Side-chain swaps in a minibinder against a Hypocreales 4'-phosphopantetheinyl transferase domain-containing protein

The starting design is a 63-residue helical minibinder that lays its second helix across a 4'-phosphopantetheinyl transferase domain-containing protein from Hypocreales. All structures and outcomes described here are predictions from modelling, and none has been checked by experiment.

Target sequence: MSTALAKQLATFLHPCGVGIDICQISRIFQIVGKSPQHTDRFISRVFAKDDPTIHVVRQKIHETLRSKPEWQLDAANSNGHEMLSQQHPELWAGARFLASRFAAKEAAIKAHSHRKLTFHDISILKAQEGEERLGGRAPYARIKAASGDEKDSTALISISHDGDYAVAVCVAEKAASRE

Starting design: DDDDEELRGYRSTVLLDIMEEMDDKLDKGDLTEEDMDKIVKKHGVSTKTWLRYFPGDAAALAQ

On that helix, binder Leu15, Leu16 and Met19 cover a nonpolar patch that includes target Ile28, Ile31, Phe42, Phe102 and Phe119. Binder Asp17 and Glu20 pair with target Arg27, while binder Asp23 and Asp27 face target His38 and Arg41. Target Arg45 meets binder Asp23 and, from later in the chain, Phe54 and Asp57. Every swap is made in the binder, and each design is built on and compared with the best so far, called the reference.

Design 1. L16E+D23Y replaces Leu16, which rests on target Arg27, Ile28, Ile31 and Phe102, and Asp23, which touches target His38 and forms salt bridges with Arg41 and Arg45. Owing to these swaps, the predicted complex weakens sharply. No reliable pose emerges, so the new contacts are unknown. Placing a charge in a nonpolar patch and removing one beside the arginines could each be costly.

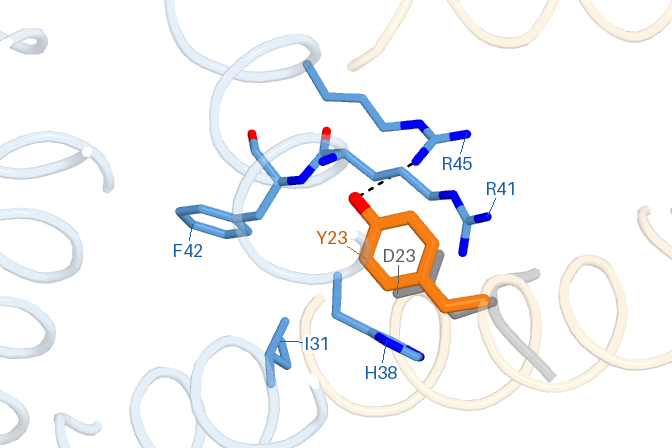
D23Y with target Ile31, His38, Arg41, Phe42 and Arg45, showing the old side chain in gray, the new one in orange and target residues in blue. Only one of the repeated predictions is pictured each time, with dashes for its possible hydrogen bonds; the description keeps to bonds found in a majority of the models.

Design 2. D27Q+D57Y removes Asp27, bonded to target His38 and Arg41, and Asp57, paired with target Arg45. Predicted binding strength seems far lower than for the reference. Gln27 only grazes His38, while Tyr57 lies against Arg45 and hydrogen-bonds to it. Neutral polar groups apparently cannot replace the lost salt bridges, though the cost cannot be divided between the swaps.

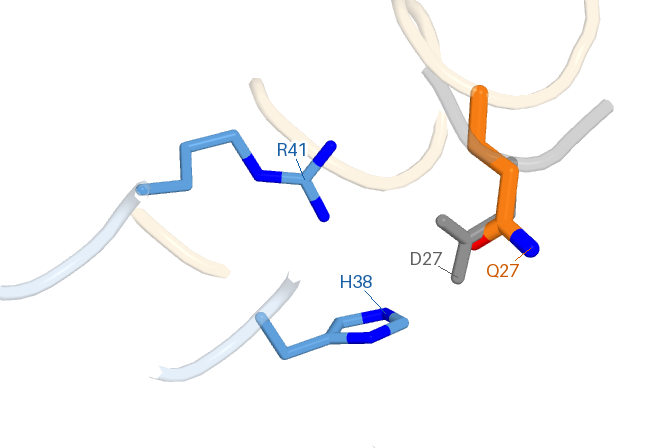
D27Q with target His38 and Arg41.

Design 3. D23S+D24N changes Asp23, the partner of target His38, Arg41 and Arg45, and Asp24, which brushes target Lys34. The predicted effect on binding, judged against the reference, is a reduction. Ser23 hydrogen-bonds to His38 and Arg41 but loses Arg45, and Asn24 remains marginal. Less negative charge opposite this basic surface is a plausible cause.

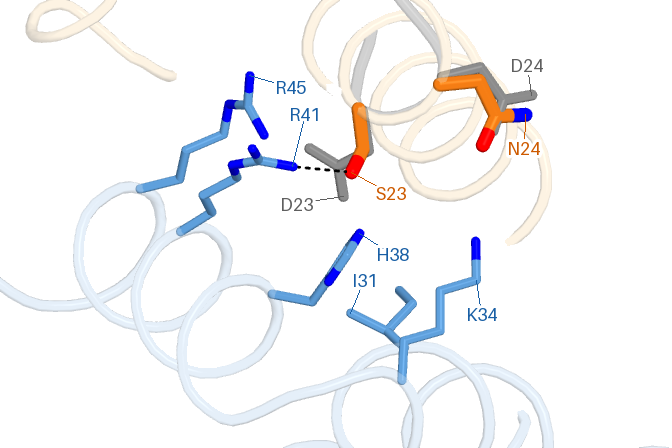
D23S+D24N with target Ile31, Lys34, His38, Arg41 and Arg45.

Design 4. L15K+Y53N replaces Leu15, which lies against target Phe102 and Phe119, and Tyr53, which contacts target Ile109 and Phe119 and shares a backbone hydrogen bond with the latter. With these swaps, the modelled complex strengthens. Lys15 keeps contact with Phe119 and forms a salt bridge with target Glu106, while Asn53 only skims target Leu117 and Thr118. Lysine may suit this site because its hydrocarbon stem can cover a ring while its tip reaches the acid, but neither swap is tested alone. Both are carried forward in the new reference.

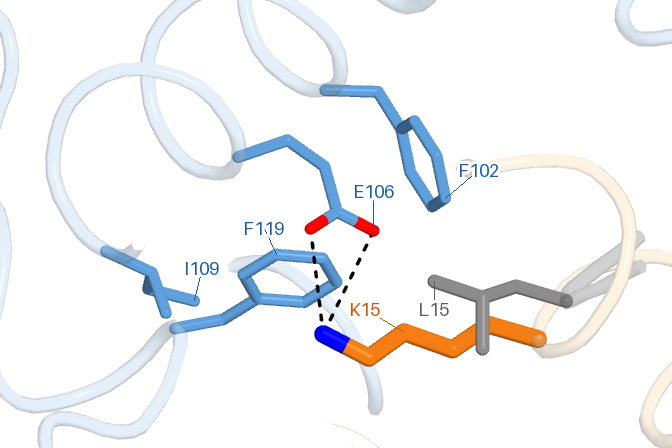
L15K with target Phe102, Glu106, Ile109 and Phe119.

Design 5. K15H+D57R alters Lys15, which contacts target Glu106 and Phe119, and Asp57, salt-bridged to target Arg45. Binding is expected to be much weaker than for the reference. His15 stays on Phe119 but offers Glu106 only a hydrogen bond, and Arg57 finds no stable partner. The weaker link to Glu106 and a like charge near Arg45 may both contribute.

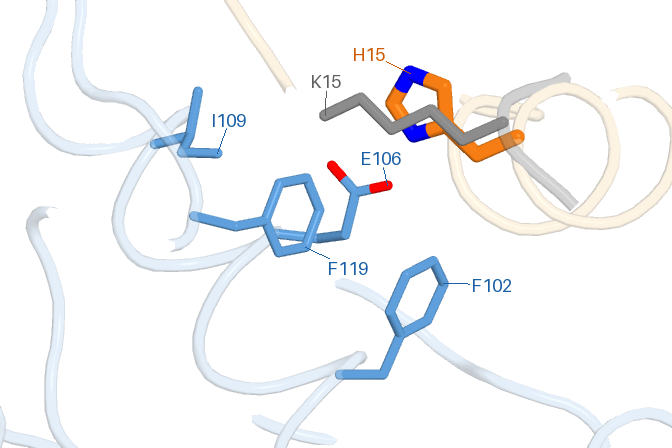
K15H with target Phe102, Glu106, Ile109 and Phe119.

Design 6. Y10V+R11P changes the loop before the second helix, where Tyr10 grazes target Lys110 and Arg11 has no lasting contact. The computed effect on binding is essentially neutral. Neither new residue engages the target, suggesting that these side chains contribute little.

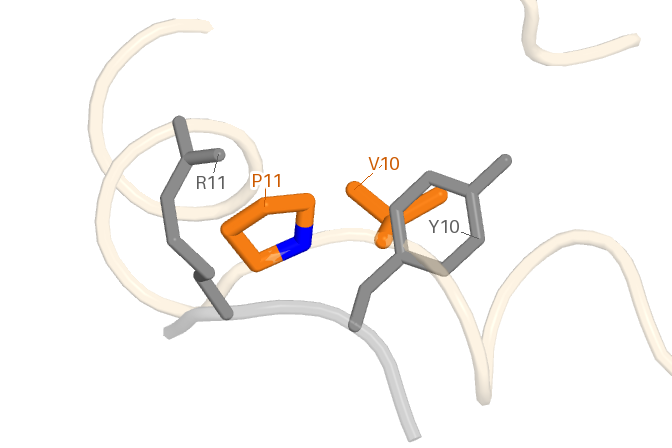
Y10V+R11P, with no target residue near enough to draw.

Design 7. L16F+D23E enlarges Leu16, seated on target Arg27, Ile28 and Phe102, and lengthens Asp23, which meets target His38, Arg41 and Arg45. As a result, the predicted complex weakens. Phe16 additionally reaches target Cys23, Ile31 and Phe42, while Glu23 turns to target Lys34 and His38, leaving the arginines. Wider nonpolar contact does not rescue the pair, and the position of the carboxylate may matter as much as its charge.

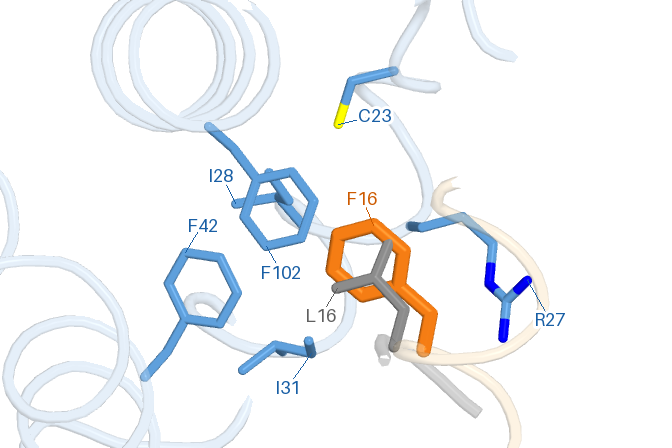
L16F with target Cys23, Arg27, Ile28, Ile31, Phe42 and Phe102.

Design 8. D2L+Y10R replaces Asp2, which pairs with target Lys116 in the reference, and Tyr10, in faint contact with target Lys110. Predicted binding strength seems level with the reference. Leu2 loses the salt bridge, and Arg10 stays as peripheral as the tyrosine. An ion pair near a presumably mobile chain end may be worth little.

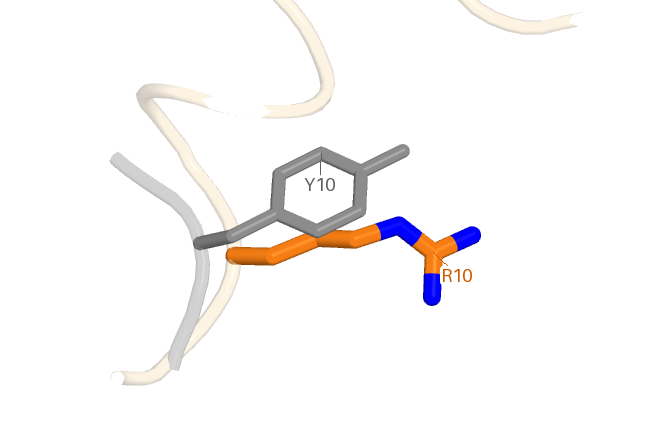
Y10R, with no target residue near enough to draw.

Design 9. D4S+R8Y alters Asp4, which leans on target Lys116, and Arg8, which brushes target Ile109 and Ser113. The modelled effect on binding is neutral. Ser4 hydrogen-bonds to Lys116, Tyr8 settles against Ile109 and Lys116, and binder Asp1 takes over the salt bridge from Asp2. Contacts at this edge appear largely interchangeable.

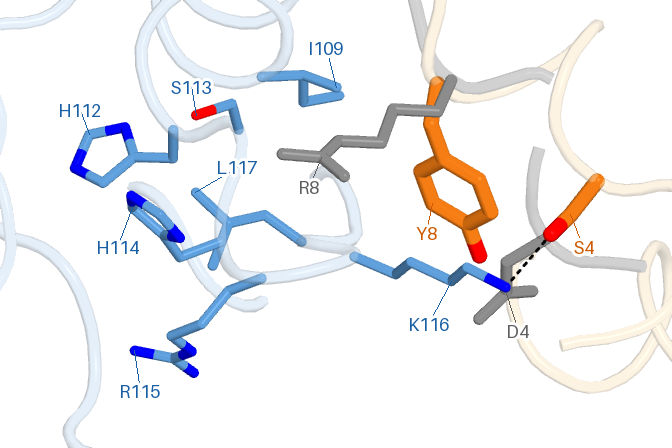
D4S+R8Y with target Ile109 and the stretch from His112 to Leu117.

Design 10. D17E+D23M changes Asp17, paired with target Arg27, and Asp23, which engages target His38, Arg41 and Arg45. Owing to these swaps, the computed complex weakens greatly. Glu17 retains its charge but hardly reaches Arg27, and Met23 lies against target Ile31, Lys34 and His38. Nonpolar contact probably fails to make up for the arginine pairings lost at both positions.

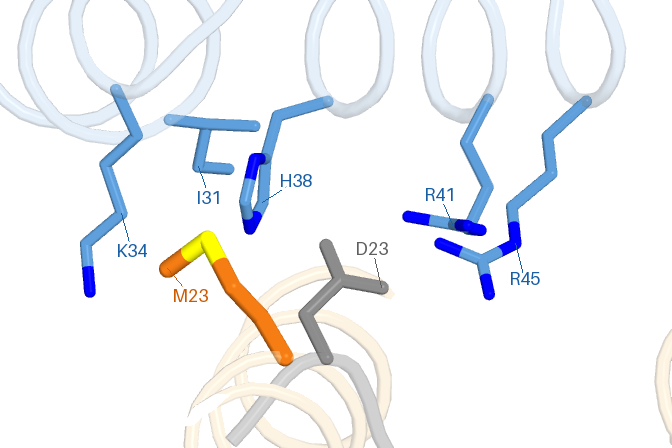
D23M with target Ile31, Lys34, His38, Arg41 and Arg45.

Design 11. D2K+D57N removes the acids paired with target Lys116 and Arg45, respectively. Predicted binding falls far below that of the reference. Lys2 has no stable partner, and Asn57, although nearly the same shape as aspartate, only grazes Arg45. Since design 8 tolerates losing Asp2, the missing charge at position 57 is the likelier cause, though it is not isolated.

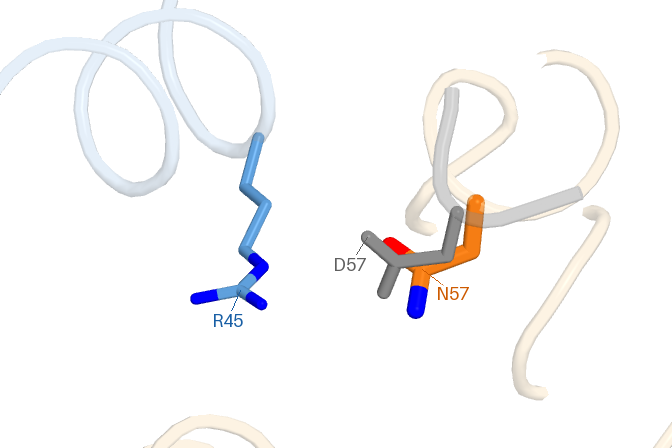
D57N with target Arg45.

Design 12. D2R+R8E reverses the charges of Asp2, the partner of target Lys116, and Arg8, lightly touching target Ile109 and Ser113. The predicted effect on binding is negligible. Neither new side chain holds on to the target. Tolerance of a positive charge at position 2 supports the reading of design 11.

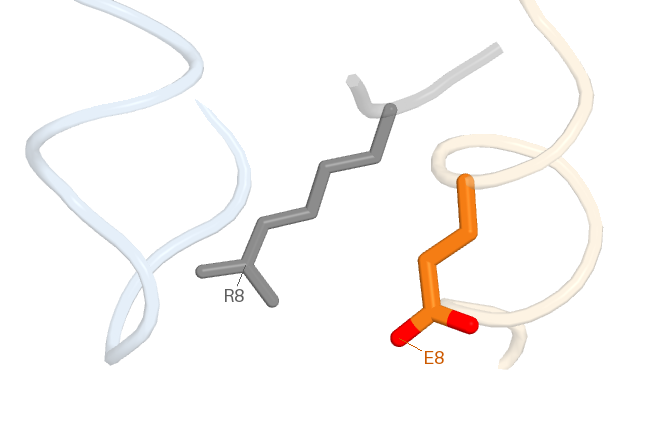
R8E, with the old binder overlaid on the new pose and no target residue near enough to draw.

Design 13. D2S+F54V replaces Asp2, paired with target Lys116, and Phe54, which rests against target Arg45 and Phe119. With these swaps, the modelled complex weakens severely. Ser2 makes no lasting contact and Val54 keeps the same partners, so contacts alone do not explain the drop. Given the tolerance seen at position 2, valine may fill the space less well than the ring or give the binder's own fold less support.

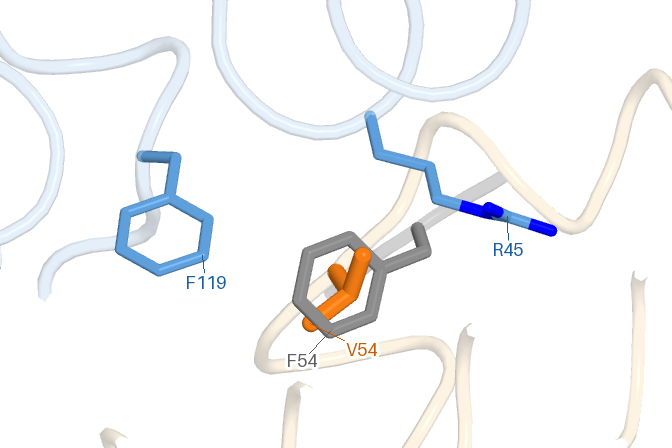
F54V with target Arg45 and Phe119.

Design 14. R8S+S12E changes Arg8, at the fringe of target Ile109 and Ser113, and Ser12, which touches target Glu106. Expected binding strength is about the same as for the reference. Neither Ser8 nor Glu12 keeps a stable contact. The new acid may avoid repulsion by staying clear of Glu106.

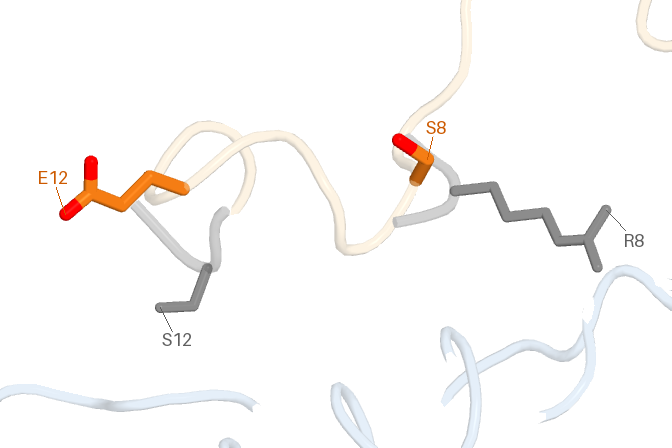
R8S+S12E, with the old binder overlaid on the new pose and no target residue near enough to draw.

Design 15. M22I+G56S alters Met22, which skims target Arg45, and Gly56, which has no lasting contact. The predicted effect on binding is an improvement. Binder Ile22 remains marginal, while Ser56 comes to rest against target Ser44. Binder Leu16 also regains target Ile31 and adds a backbone hydrogen bond to target Arg27, and binder Asp4 pairs with target Lys116. The added contact or a subtly better seating could be responsible, and the swaps are not separated. Both are carried forward in the new reference.

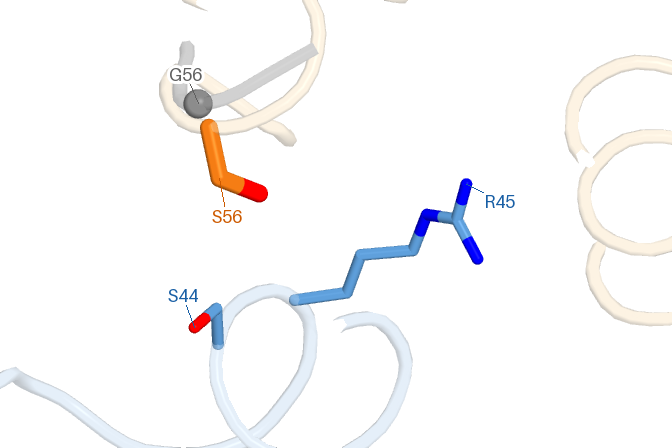
G56S with target Ser44 and Arg45.

Design 16. T13S+A59D changes Thr13, which brushes target Arg27, and Ala59, which does not engage the target. After these swaps, the predicted complex holds about as before. Ser13 is just as peripheral and Asp59 finds no partner. Extra negative charge seems to bring nothing without a basic residue in reach.

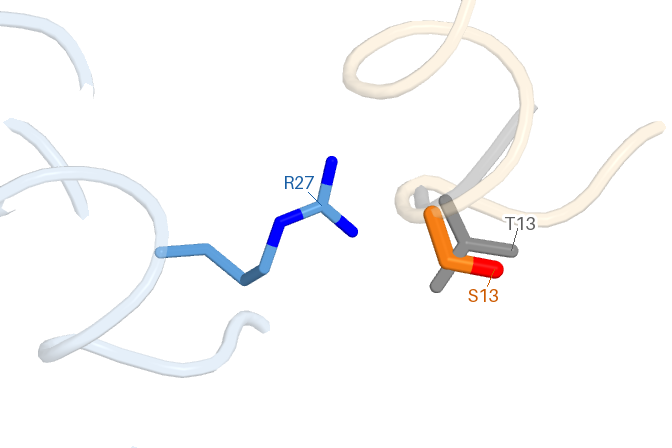
T13S with target Arg27.

Design 17. S12T+T13S exchanges the side chains of Ser12, now against target Phe102, and Thr13, near target Arg27. Computed binding strength seems level with the reference. Thr12 keeps Phe102, touches target Cys23 and hydrogen-bonds to target Asp21, while Ser13 stays marginal. These gains may be offset elsewhere, as binder Leu16 loses its backbone bond to Arg27.

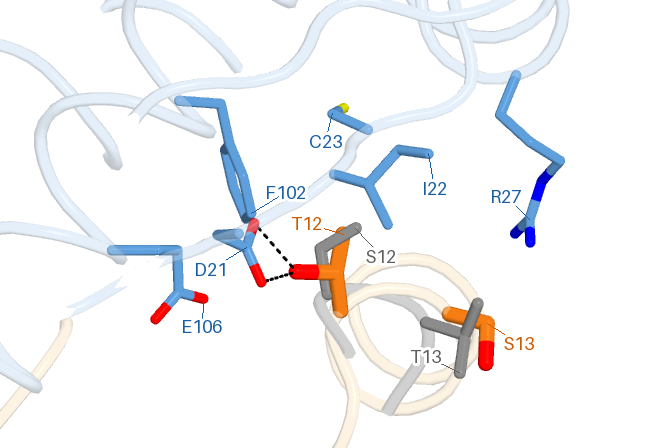
S12T+T13S with target Asp21, Ile22, Cys23, Arg27, Phe102 and Glu106.

Design 18. E20D+D23T shortens Glu20, which contacts target Arg27 and Ile31, and replaces Asp23, the partner of target His38, Arg41 and Arg45. The predicted effect on binding is a large reduction. Asp20 preserves its contacts, whereas Thr23 touches His38 and Arg41 and only hydrogen-bonds to Arg45. Binder Asp27 also loses its salt bridge to Arg41. Lost charge pairing is a likely cause, although a cost from E20D cannot be excluded.

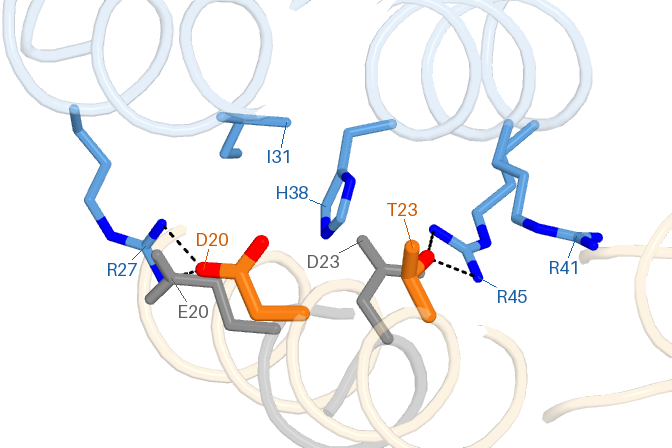
E20D+D23T with target Arg27, Ile31, His38, Arg41 and Arg45.

The best design overall is design 15, which carries L15K+M22I+Y53N+G56S. It is predicted to bind better than the starting design, and its interface is modelled with confidence.

Final design: DDDDEELRGYRSTVKLDIMEEIDDKLDKGDLTEEDMDKIVKKHGVSTKTWLRNFPSDAAALAQ

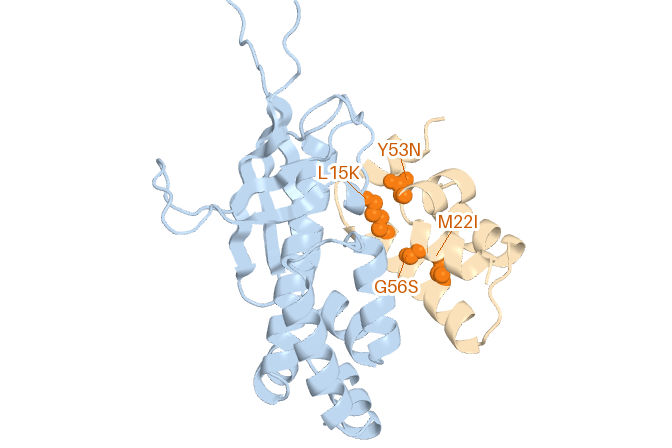
The whole final complex, with the target in pale blue, the binder in pale orange and side chains that differ from the start as orange spheres.

For this target, the predictions favor a nonpolar core bordered by precisely placed charges. Binder Leu16 and Met19 cover the patch around target Ile28, Ile31, Phe42 and Phe102, and a large ring at binder position 54 lies against target Arg45 and Phe119. Binder Asp23, Asp27 and Asp57 meet target Arg41 and Arg45, while binder Asp17 and Glu20 meet target Arg27. Lysine at binder position 15, facing target Glu106, is favored together with Asn53, as is serine at 56, facing target Ser44, together with binder Ile22.

The predictions most consistently disfavor replacing binder Asp23 or Asp57: every design that does so fares worse, even with glutamate at 23 or asparagine at 57, although each also carries a second swap. Designs with an acid or a bulkier ring at 16, or a small side chain at 54, are also disfavored. Binder positions 2, 4, 8, 10 to 13 and 59 appear tolerant, and new contacts there bring no predicted gain.